Designing a minibinder against ribosomal-protein-alanine N-acetyltransferase

The surface that the binder covered had an aromatic patch of tryptophans and phenylalanines, a small nonpolar shelf beside it, and charged residues, many of them glutamates, around the edges. It belonged to ribosomal-protein-alanine N-acetyltransferase from an unclassified member of the Syntrophobacteraceae, and the sequence used may be just one domain of that protein. All structures and binding outcomes here were predictions, with no experimental affinity measurements behind them.

Target sequence: MSSLRGPGALSVIPMTSADLPEVMAIELECHVEPWHEQFFLDELDKDHSRILVARDPNAGPELLGYICCWFVAGEVQVFNLAVPVAQRHRGIGRTLLLTALGEGYGRGARIALLEVRRGNAVAQALYSSLGFKPVGTRPNYYGTPAEPAVLMELEMTKSWKSRWLTSPQAVTDKEA

Starting binder sequence: MSFEELEEQVRLLREEVAEYEGEDAELEEALRALDAAEDEEELRAAFRELVRAYNRARRERGRR

A model of the two together, with the target as the first chain:
């Protein structure tokens, strides 16, 4: 019997250096301006930084995506979220994001922040579906190609937490 | 988060940012706002902008 696996079956855990080759492969696939691998290694040494990786323990050892964020000043700042094309539309990005936001909430964060290319409608739709709202723009934020960023913010209220962090249904909605 | 914890995070980030000083106008503006902050609300807002500007600057340097 072939069965579908929902987002709730994913393992989302902190990256280790052993994950680096697979993280780099995804970074090179997903980003026009990929980070060098030393950048990821430097992030692993920062106490306020968190890189989470997703895997399906029932399907094998393949890394399915990752998210990079900082937990600082009572806020979550998301600055990288990557899912390979072949793995998209399985809710992996949504699961990574909710896991990082949930960790931030547990650490006392009540606001999450990010920047996204103005032309990246898919990512903006994902963020909006979780309650992120545009709050401004930064012209010339991205350099290759030159493009403004949309700044988005999320207020993680008790209502938001109840809707997204305590319900398995919210995780299985598969909007990313 | 307490004001004391915020001040410590500000101090640590300023140390991390030091090698980028003078390289980015947005980063310099954020540092000026941080120095000018007169209360916790202003300090928190300035720190948020510093983190944003710093991650932008790191992204640019790290992609080279």
């Amino acid at each position: 019997m072939s069965s579908l696996r929902g987002p709730g079956a994913l393992s989302v855990i902190p990256m280790t250096s052993a994950d680096l080759p697979e993280v780099m492969a995804i970074e090179l696939e997903c980003h026009v301006e990929p980070w060098h691998e030393q950048f990821f290694l430097d992030e692993l040494d920062k106490d306020h930084s968190r890189i989470l990786v997703a895997r399906d323990p029932n399907a094998g050892p393949e890394l399915l995506g990752y998210i990079c964020c900082w937990f600082v000043a009572g806020e979550v700042q998301v600055f990288n979220l990557a899912v390979p094309v072949a793995q998209r539309h399985r809710g992996i990005g949504r699961t990574l994001l909710l896991t990082a936001l949930g960790e931030g909430y547990g650490r006392g964060a009540r606001i999450a922040l990010l920047e996204v290319r103005r032309g990246n409608a898919v990512a903006q739709a994902l963020y909006s579906s979780l309650g992120f709202k545009p709050v401004g723009t930064r012209p010339n934020y991205y350099g290759t190609p030159a493009e403004p960023a949309v700044l988005m913010e999320l207020e993680m209220t008790k209502s938001w937490k109840s809707r997204w962090l305590t319900s398995p249904q919210a995780v299985t909605d598969k909007e990313a | 988060m307490s004001f004391e914890e915020l001040e410590e995070q500000v101090r640590l980030l300023r140390e991390e940012v030091a090698e980028y000083e003078g390289e980015d106008a947005e980063l310099e503006e954020a540092l000026r706002a941080l120095d000018a902050a007169e209360d916790e609300e202003e300090l928190r807002a300035a720190f948020r902008e510093l983190v944003r500007a710093y991650n932008r600057a790191r992204r640019e340097r790290g992609r080279r």

The binder had 64 residues in three helices and made most of its contacts through the third. That helix ran from the target's shelf at Val72 and Ala73, across Trp70 and Phe79, to Trp35 and His36. The first helix lay alongside, reaching the target's Lys46. A script chose the mutations, and each trial was built on the best design so far and compared with it.

The first trial put methionine in place of the binder's Leu13 and leucine in place of Phe47. Computed binding stayed about level. Met13 rested on the target's Trp70 as the leucine had, and Leu47 took over the phenylalanine's contacts with the target's Val72 and Ala73. Similar nonpolar groups seemed able to do the same jobs, and the starting design stayed.

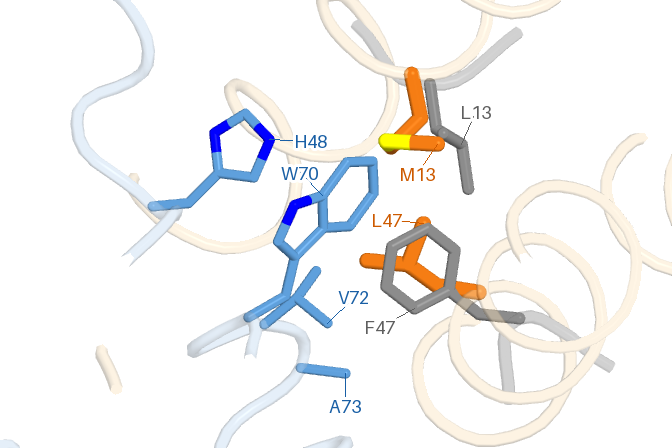
Leucine in place of Phe47 and methionine in place of Leu13 near the target's His48, Trp70, Val72 and Ala73, with old side chains gray, new ones orange and target residues blue. Throughout, dashed lines are the polar contacts of just the one model drawn; only those that persist from model to model count as bonds in the text.

Next came lysine in place of the binder's Arg56 and leucine in place of Glu60, with little predicted effect on binding. Lys56 still lay against the target's Tyr141 but lacked the arginine's hydrogen bond to its backbone, suggesting that this bond was worth little. Position 60 had no consistent partner on the target either way. Neither mutation was kept.

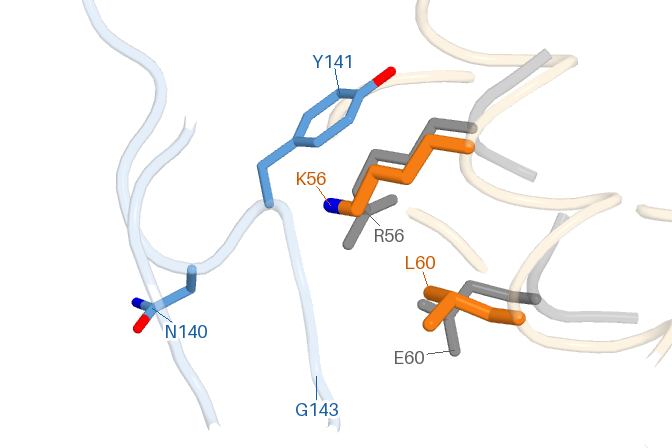
Lysine in place of Arg56 and leucine in place of Glu60, with the target's Asn140, Tyr141 and Gly143.

Phenylalanine in place of the binder's Arg48, together with serine in place of Glu49, was predicted to weaken binding. Arg48 had touched the target's Leu113 and formed a salt bridge, a close pairing of opposite charges, with its Glu75. Glu49 had paired with the target's Arg138. Neither replacement could make such a bridge, a plausible cause, although the new complex was too uncertain for its contacts to be read.

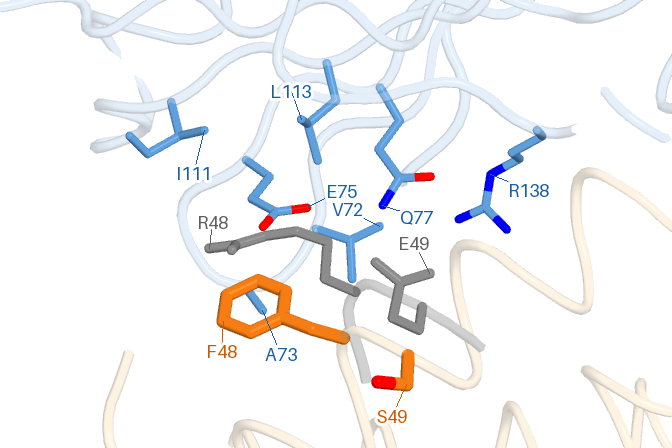
Phenylalanine in place of Arg48 and serine in place of Glu49, with the target's Glu75, Leu113 and Arg138.

With leucine in place of the binder's Arg48 and glutamate in place of Arg58, computed binding went down sharply. The arginines had paired with the target's Glu75 and Glu43, respectively. Again the binder could not be placed reliably, but removing one positive charge and reversing another would be expected to suit those acidic partners poorly.

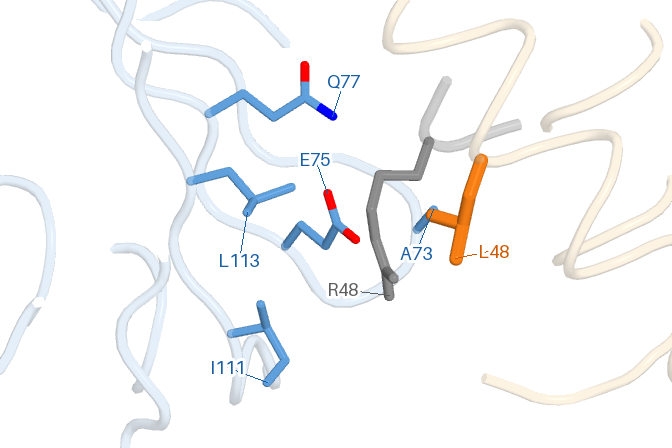
Leucine in place of Arg48, with the target's Glu75, Gln77, Ile111 and Leu113.

The fifth trial, asparagine in place of the binder's Phe47 and lysine in place of Arg58, left predicted binding essentially unchanged. Asn47 only grazed the shelf that the phenylalanine had covered. Lys58 preserved the salt bridge to the target's Glu43 and also lay against its Trp35 and Phe39. Either both mutations were tolerated or a gain offset a loss. The starting design remained the best so far.

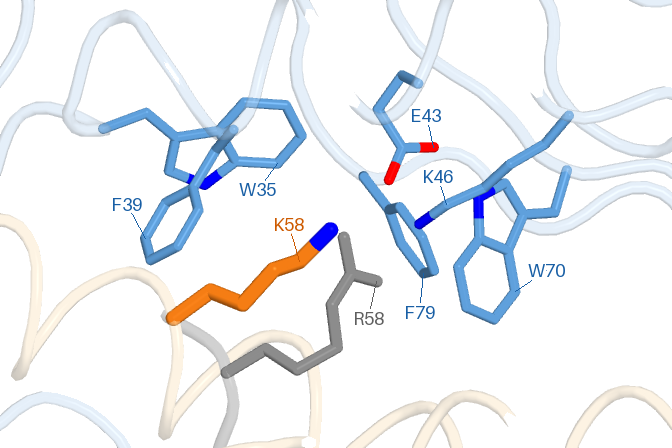
Lysine in place of Arg58, with the target's Trp35, Phe39, Glu43 and Lys46.

Methionine in place of the binder's Asn55, on its own, was predicted to strengthen binding. The asparagine, in the third helix, had touched the target's Trp70 and Phe79. Methionine kept those contacts and reached Trp35 and Phe39 too. Burying a polar amide costs hydrogen bonds to water, whereas a flexible nonpolar chain can settle among aromatic rings, which probably explained the gain. The binder's Arg48 also picked up a salt bridge to the target's Glu153. Met55 was carried forward.

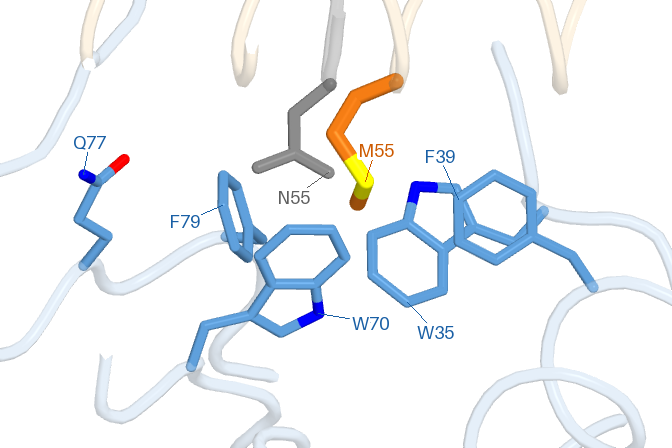
Methionine in place of Asn55, with the target's Trp35, Phe39, Trp70 and Phe79.

Valine in place of the binder's Phe47 and glutamate in place of Arg48 were predicted to diminish binding greatly. The smaller valine touched the target's Ala73 but no longer Val72. Glu48 gave up the bridges to the target's Glu75 and Glu153 and set a negative charge beside Glu75. Since position 47 had already accepted leucine and asparagine, the charge reversal was the likelier cause.

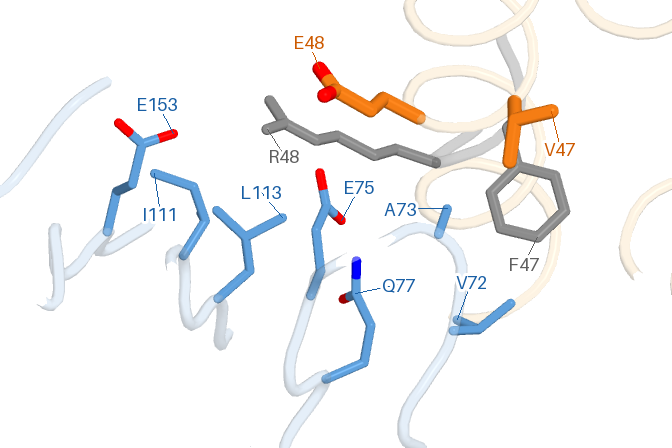
Glutamate in place of Arg48 and valine in place of Phe47, with the target's Val72, Ala73, Glu75 and Glu153.

The eighth trial put glutamate in place of the binder's Arg56 and leucine in place of Arg59, and computed binding went up. Position 56 stayed marginal, brushing the target's Asn140 before and Tyr141 afterward. Arg59 had been lying against the target's Phe39, while leucine contacted both Phe39 and Trp35. Extending the nonpolar surface one helical turn beyond Met55 was a reasonable explanation, though neither mutation was tested alone. Both entered the best design so far.

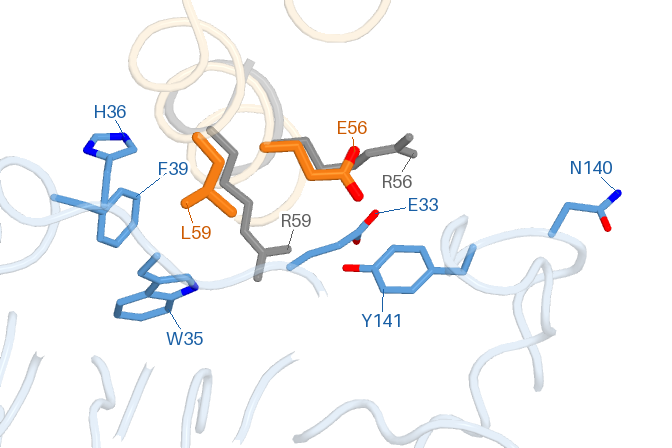
Leucine in place of Arg59 and glutamate in place of Arg56, with the target's Trp35, Phe39, Asn140 and Tyr141.

Leucine in place of Glu16, in the binder's first helix, was predicted to weaken binding severely. The glutamate had formed a salt bridge with the target's Lys46 and a hydrogen bond with its His48. Leucine could do neither and made only glancing contact with the histidine. This single mutation suggested that the polar rim needed a matching polar partner.

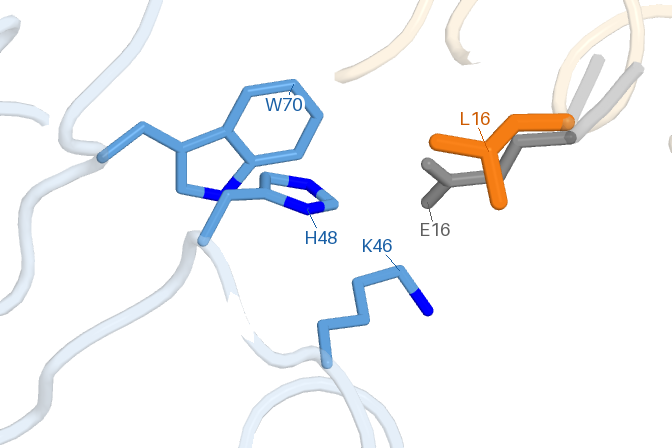
Leucine in place of Glu16, with the target's Lys46, His48 and Trp70.

Computed binding went down steeply with isoleucine in place of the binder's Arg58 and lysine in place of Leu59. Ile58 touched the target's Phe39 and Trp70 but lost the bridge to Glu43. Lys59 kept the target's Trp35 and gained a hydrogen bond to Tyr141, but left Phe39. The pair effectively swapped a charged site and a nonpolar one, and either half could have hurt.

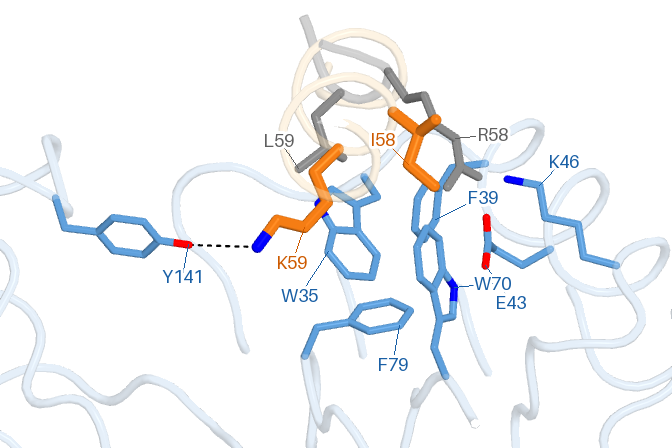
Isoleucine in place of Arg58 and lysine in place of Leu59, with the target's Trp35, Phe39, Glu43 and Tyr141.

The eleventh trial combined serine in place of the binder's Glu16 with isoleucine in place of Val51 and was predicted to diminish binding. Ile51 met the same target residues as the valine, Trp70, Gln77 and Phe79. Ser16, short and uncharged, lost both of the glutamate's partners. That pointed to position 16 again, without ruling out a cost from the larger isoleucine.

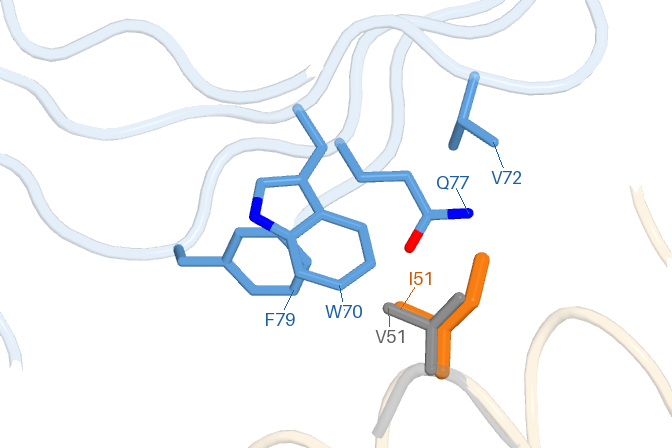
Isoleucine in place of Val51, with the target's Trp70, Val72, Gln77 and Phe79.

Leucine in place of the binder's Met1 and tryptophan in place of Leu13 brought a large drop in computed binding. Leu1 kept the target's Ala73 but lost Gly74. Trp13 spread beyond the target's Trp70 onto His48 and Val72. Meanwhile, the binder's Gln9 and Arg44 lost their hydrogen bonds to the target's Ala73 backbone, and Glu16 lost its bond to His48. The bulky ring may have displaced its neighbours, as methionine there apparently had not.

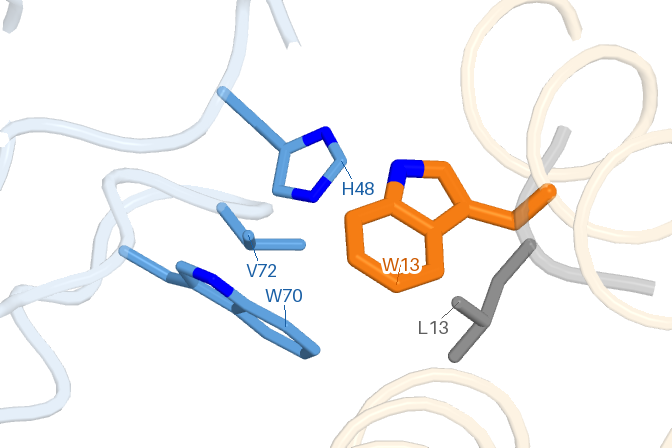
Tryptophan in place of Leu13, with the target's His48, Trp70 and Val72.

Glutamine in place of the binder's Met55, with arginine in place of Leu59, was predicted to weaken binding markedly. Gln55 still touched the target's Phe39, Trp70 and Phe79 but missed Trp35, while Arg59 kept Trp35 and missed Phe39. Much of the contact survived, so the likely problem was the return of polar groups to an aromatic surface.

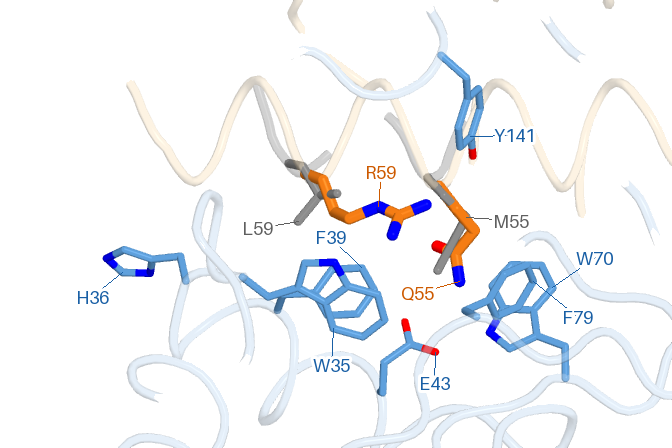
Glutamine in place of Met55 and arginine in place of Leu59, with the target's Trp35, Phe39, Trp70 and Phe79.

When histidine went in place of the binder's Arg52 and glutamate in place of Arg58, computed binding fell a long way. Arg52 had rested against the target's Tyr141 and Arg138, despite sharing the latter's charge, and Arg58 had paired with its Glu43. No dependable arrangement emerged for the new complex. As in the fourth trial, an acid near Glu43 was a suspect, but it was not isolated.

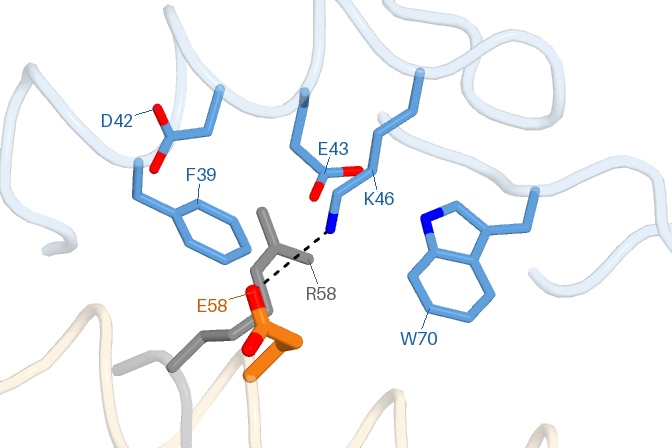
Glutamate in place of Arg58, with the target's Phe39, Asp42, Glu43 and Lys46.

Lysine in place of both Arg48 and Arg58 in the binder was predicted to diminish binding substantially. Lys58 held the bridge to the target's Glu43, but Lys48 scarcely reached Glu75 and lost Glu153 and Leu113. The binder shifted, and its Arg44 let go of the target's Ala73 and Glu75. Lys58 had been tolerated in an earlier design, so position 48 seemed the likelier cause. Arginine's broad charged tip can span neighbouring acids more readily than lysine's single amino group.

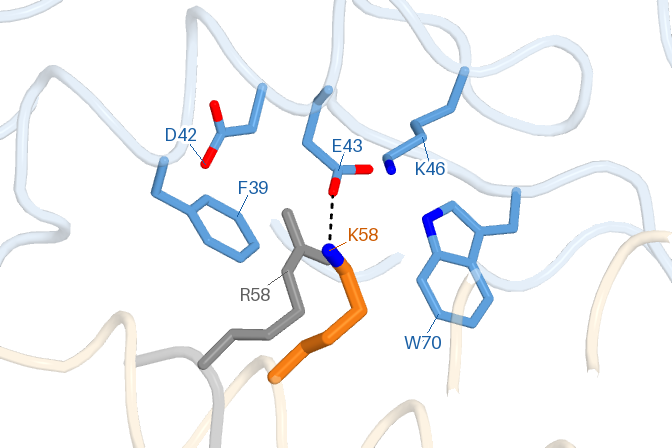
Lysine in place of Arg58, with the target's Phe39, Glu43, Lys46 and Trp70.

The sixteenth trial placed arginine at the binder's Glu21 and leucine in place of Gly62, and was predicted to boost binding. Position 21, in a loop, had no lasting target contact before or after. Gly62, near the end of the third helix, had only skimmed the target's His36, whereas leucine lay against His36, Gln38 and Phe39. That added coverage was the likelier source of the gain, even as the binder's Met55 lost the target's Trp35, though Arg21 may have contributed indirectly. Both mutations were carried forward.

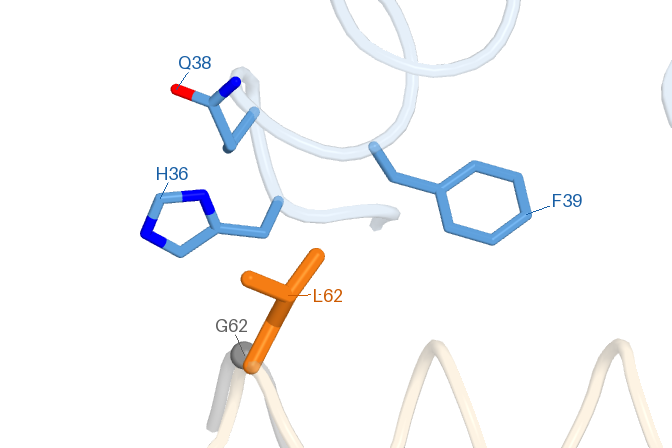
Leucine in place of Gly62, with the target's His36, Gln38 and Phe39.

Leucine in place of the binder's Glu16 was then tried in this new background, and computed binding went down. The links to the target's Lys46 and His48 disappeared as before, and the binder's Tyr54 and Arg58 also lost touch with Lys46. The penalty was milder than in the ninth trial, for reasons the contacts did not reveal.

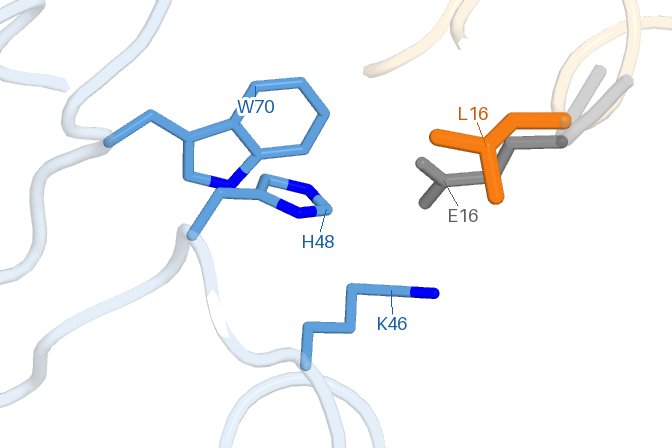
Leucine in place of Glu16, beside the target's Lys46, His48 and Trp70.

The best design overall therefore came from the sixteenth trial. It carried Arg21, Met55, Glu56, Leu59 and Leu62, had a confidently modelled interface, and was predicted to bind far more strongly than the starting design.

Final binder sequence: MSFEELEEQVRLLREEVAEYRGEDAELEEALRALDAAEDEEELRAAFRELVRAYMEARLERLRR

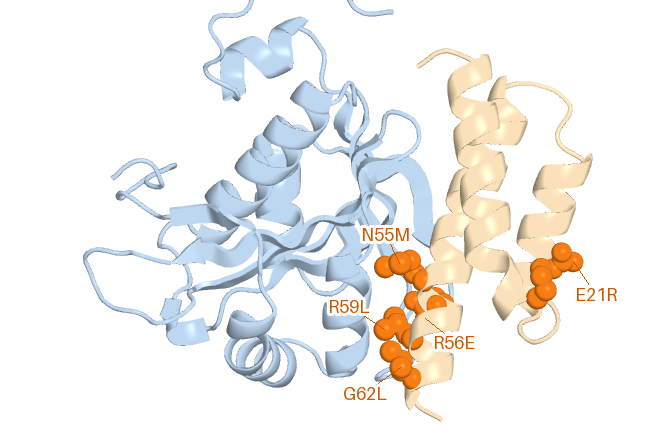
The final complex, with the target pale blue, the binder pale orange and the side chains that differ from the start as orange spheres.

For this target, the predictions favored a nonpolar stripe along the binder's third helix, with methionine at 55 and leucines at 59 and 62 covering the target's Trp35, Phe39, Trp70 and Phe79 between them. The binder's Val51 and Tyr54 completed the cover on Trp70. Only Met55 was shown to help by itself.

Around that stripe, the predictions favored matched charges: glutamate at binder position 16 for the target's Lys46 and His48, arginine specifically at 48 for Glu75 and Glu153, and a positive side chain at 58 for Glu43. Binder positions 47 and 56 appeared more forgiving. The things to avoid, judging mostly from paired mutations, were polar residues at 55 and 59, a large ring at 13, and removing or reversing the charges at 16, 48 and 58.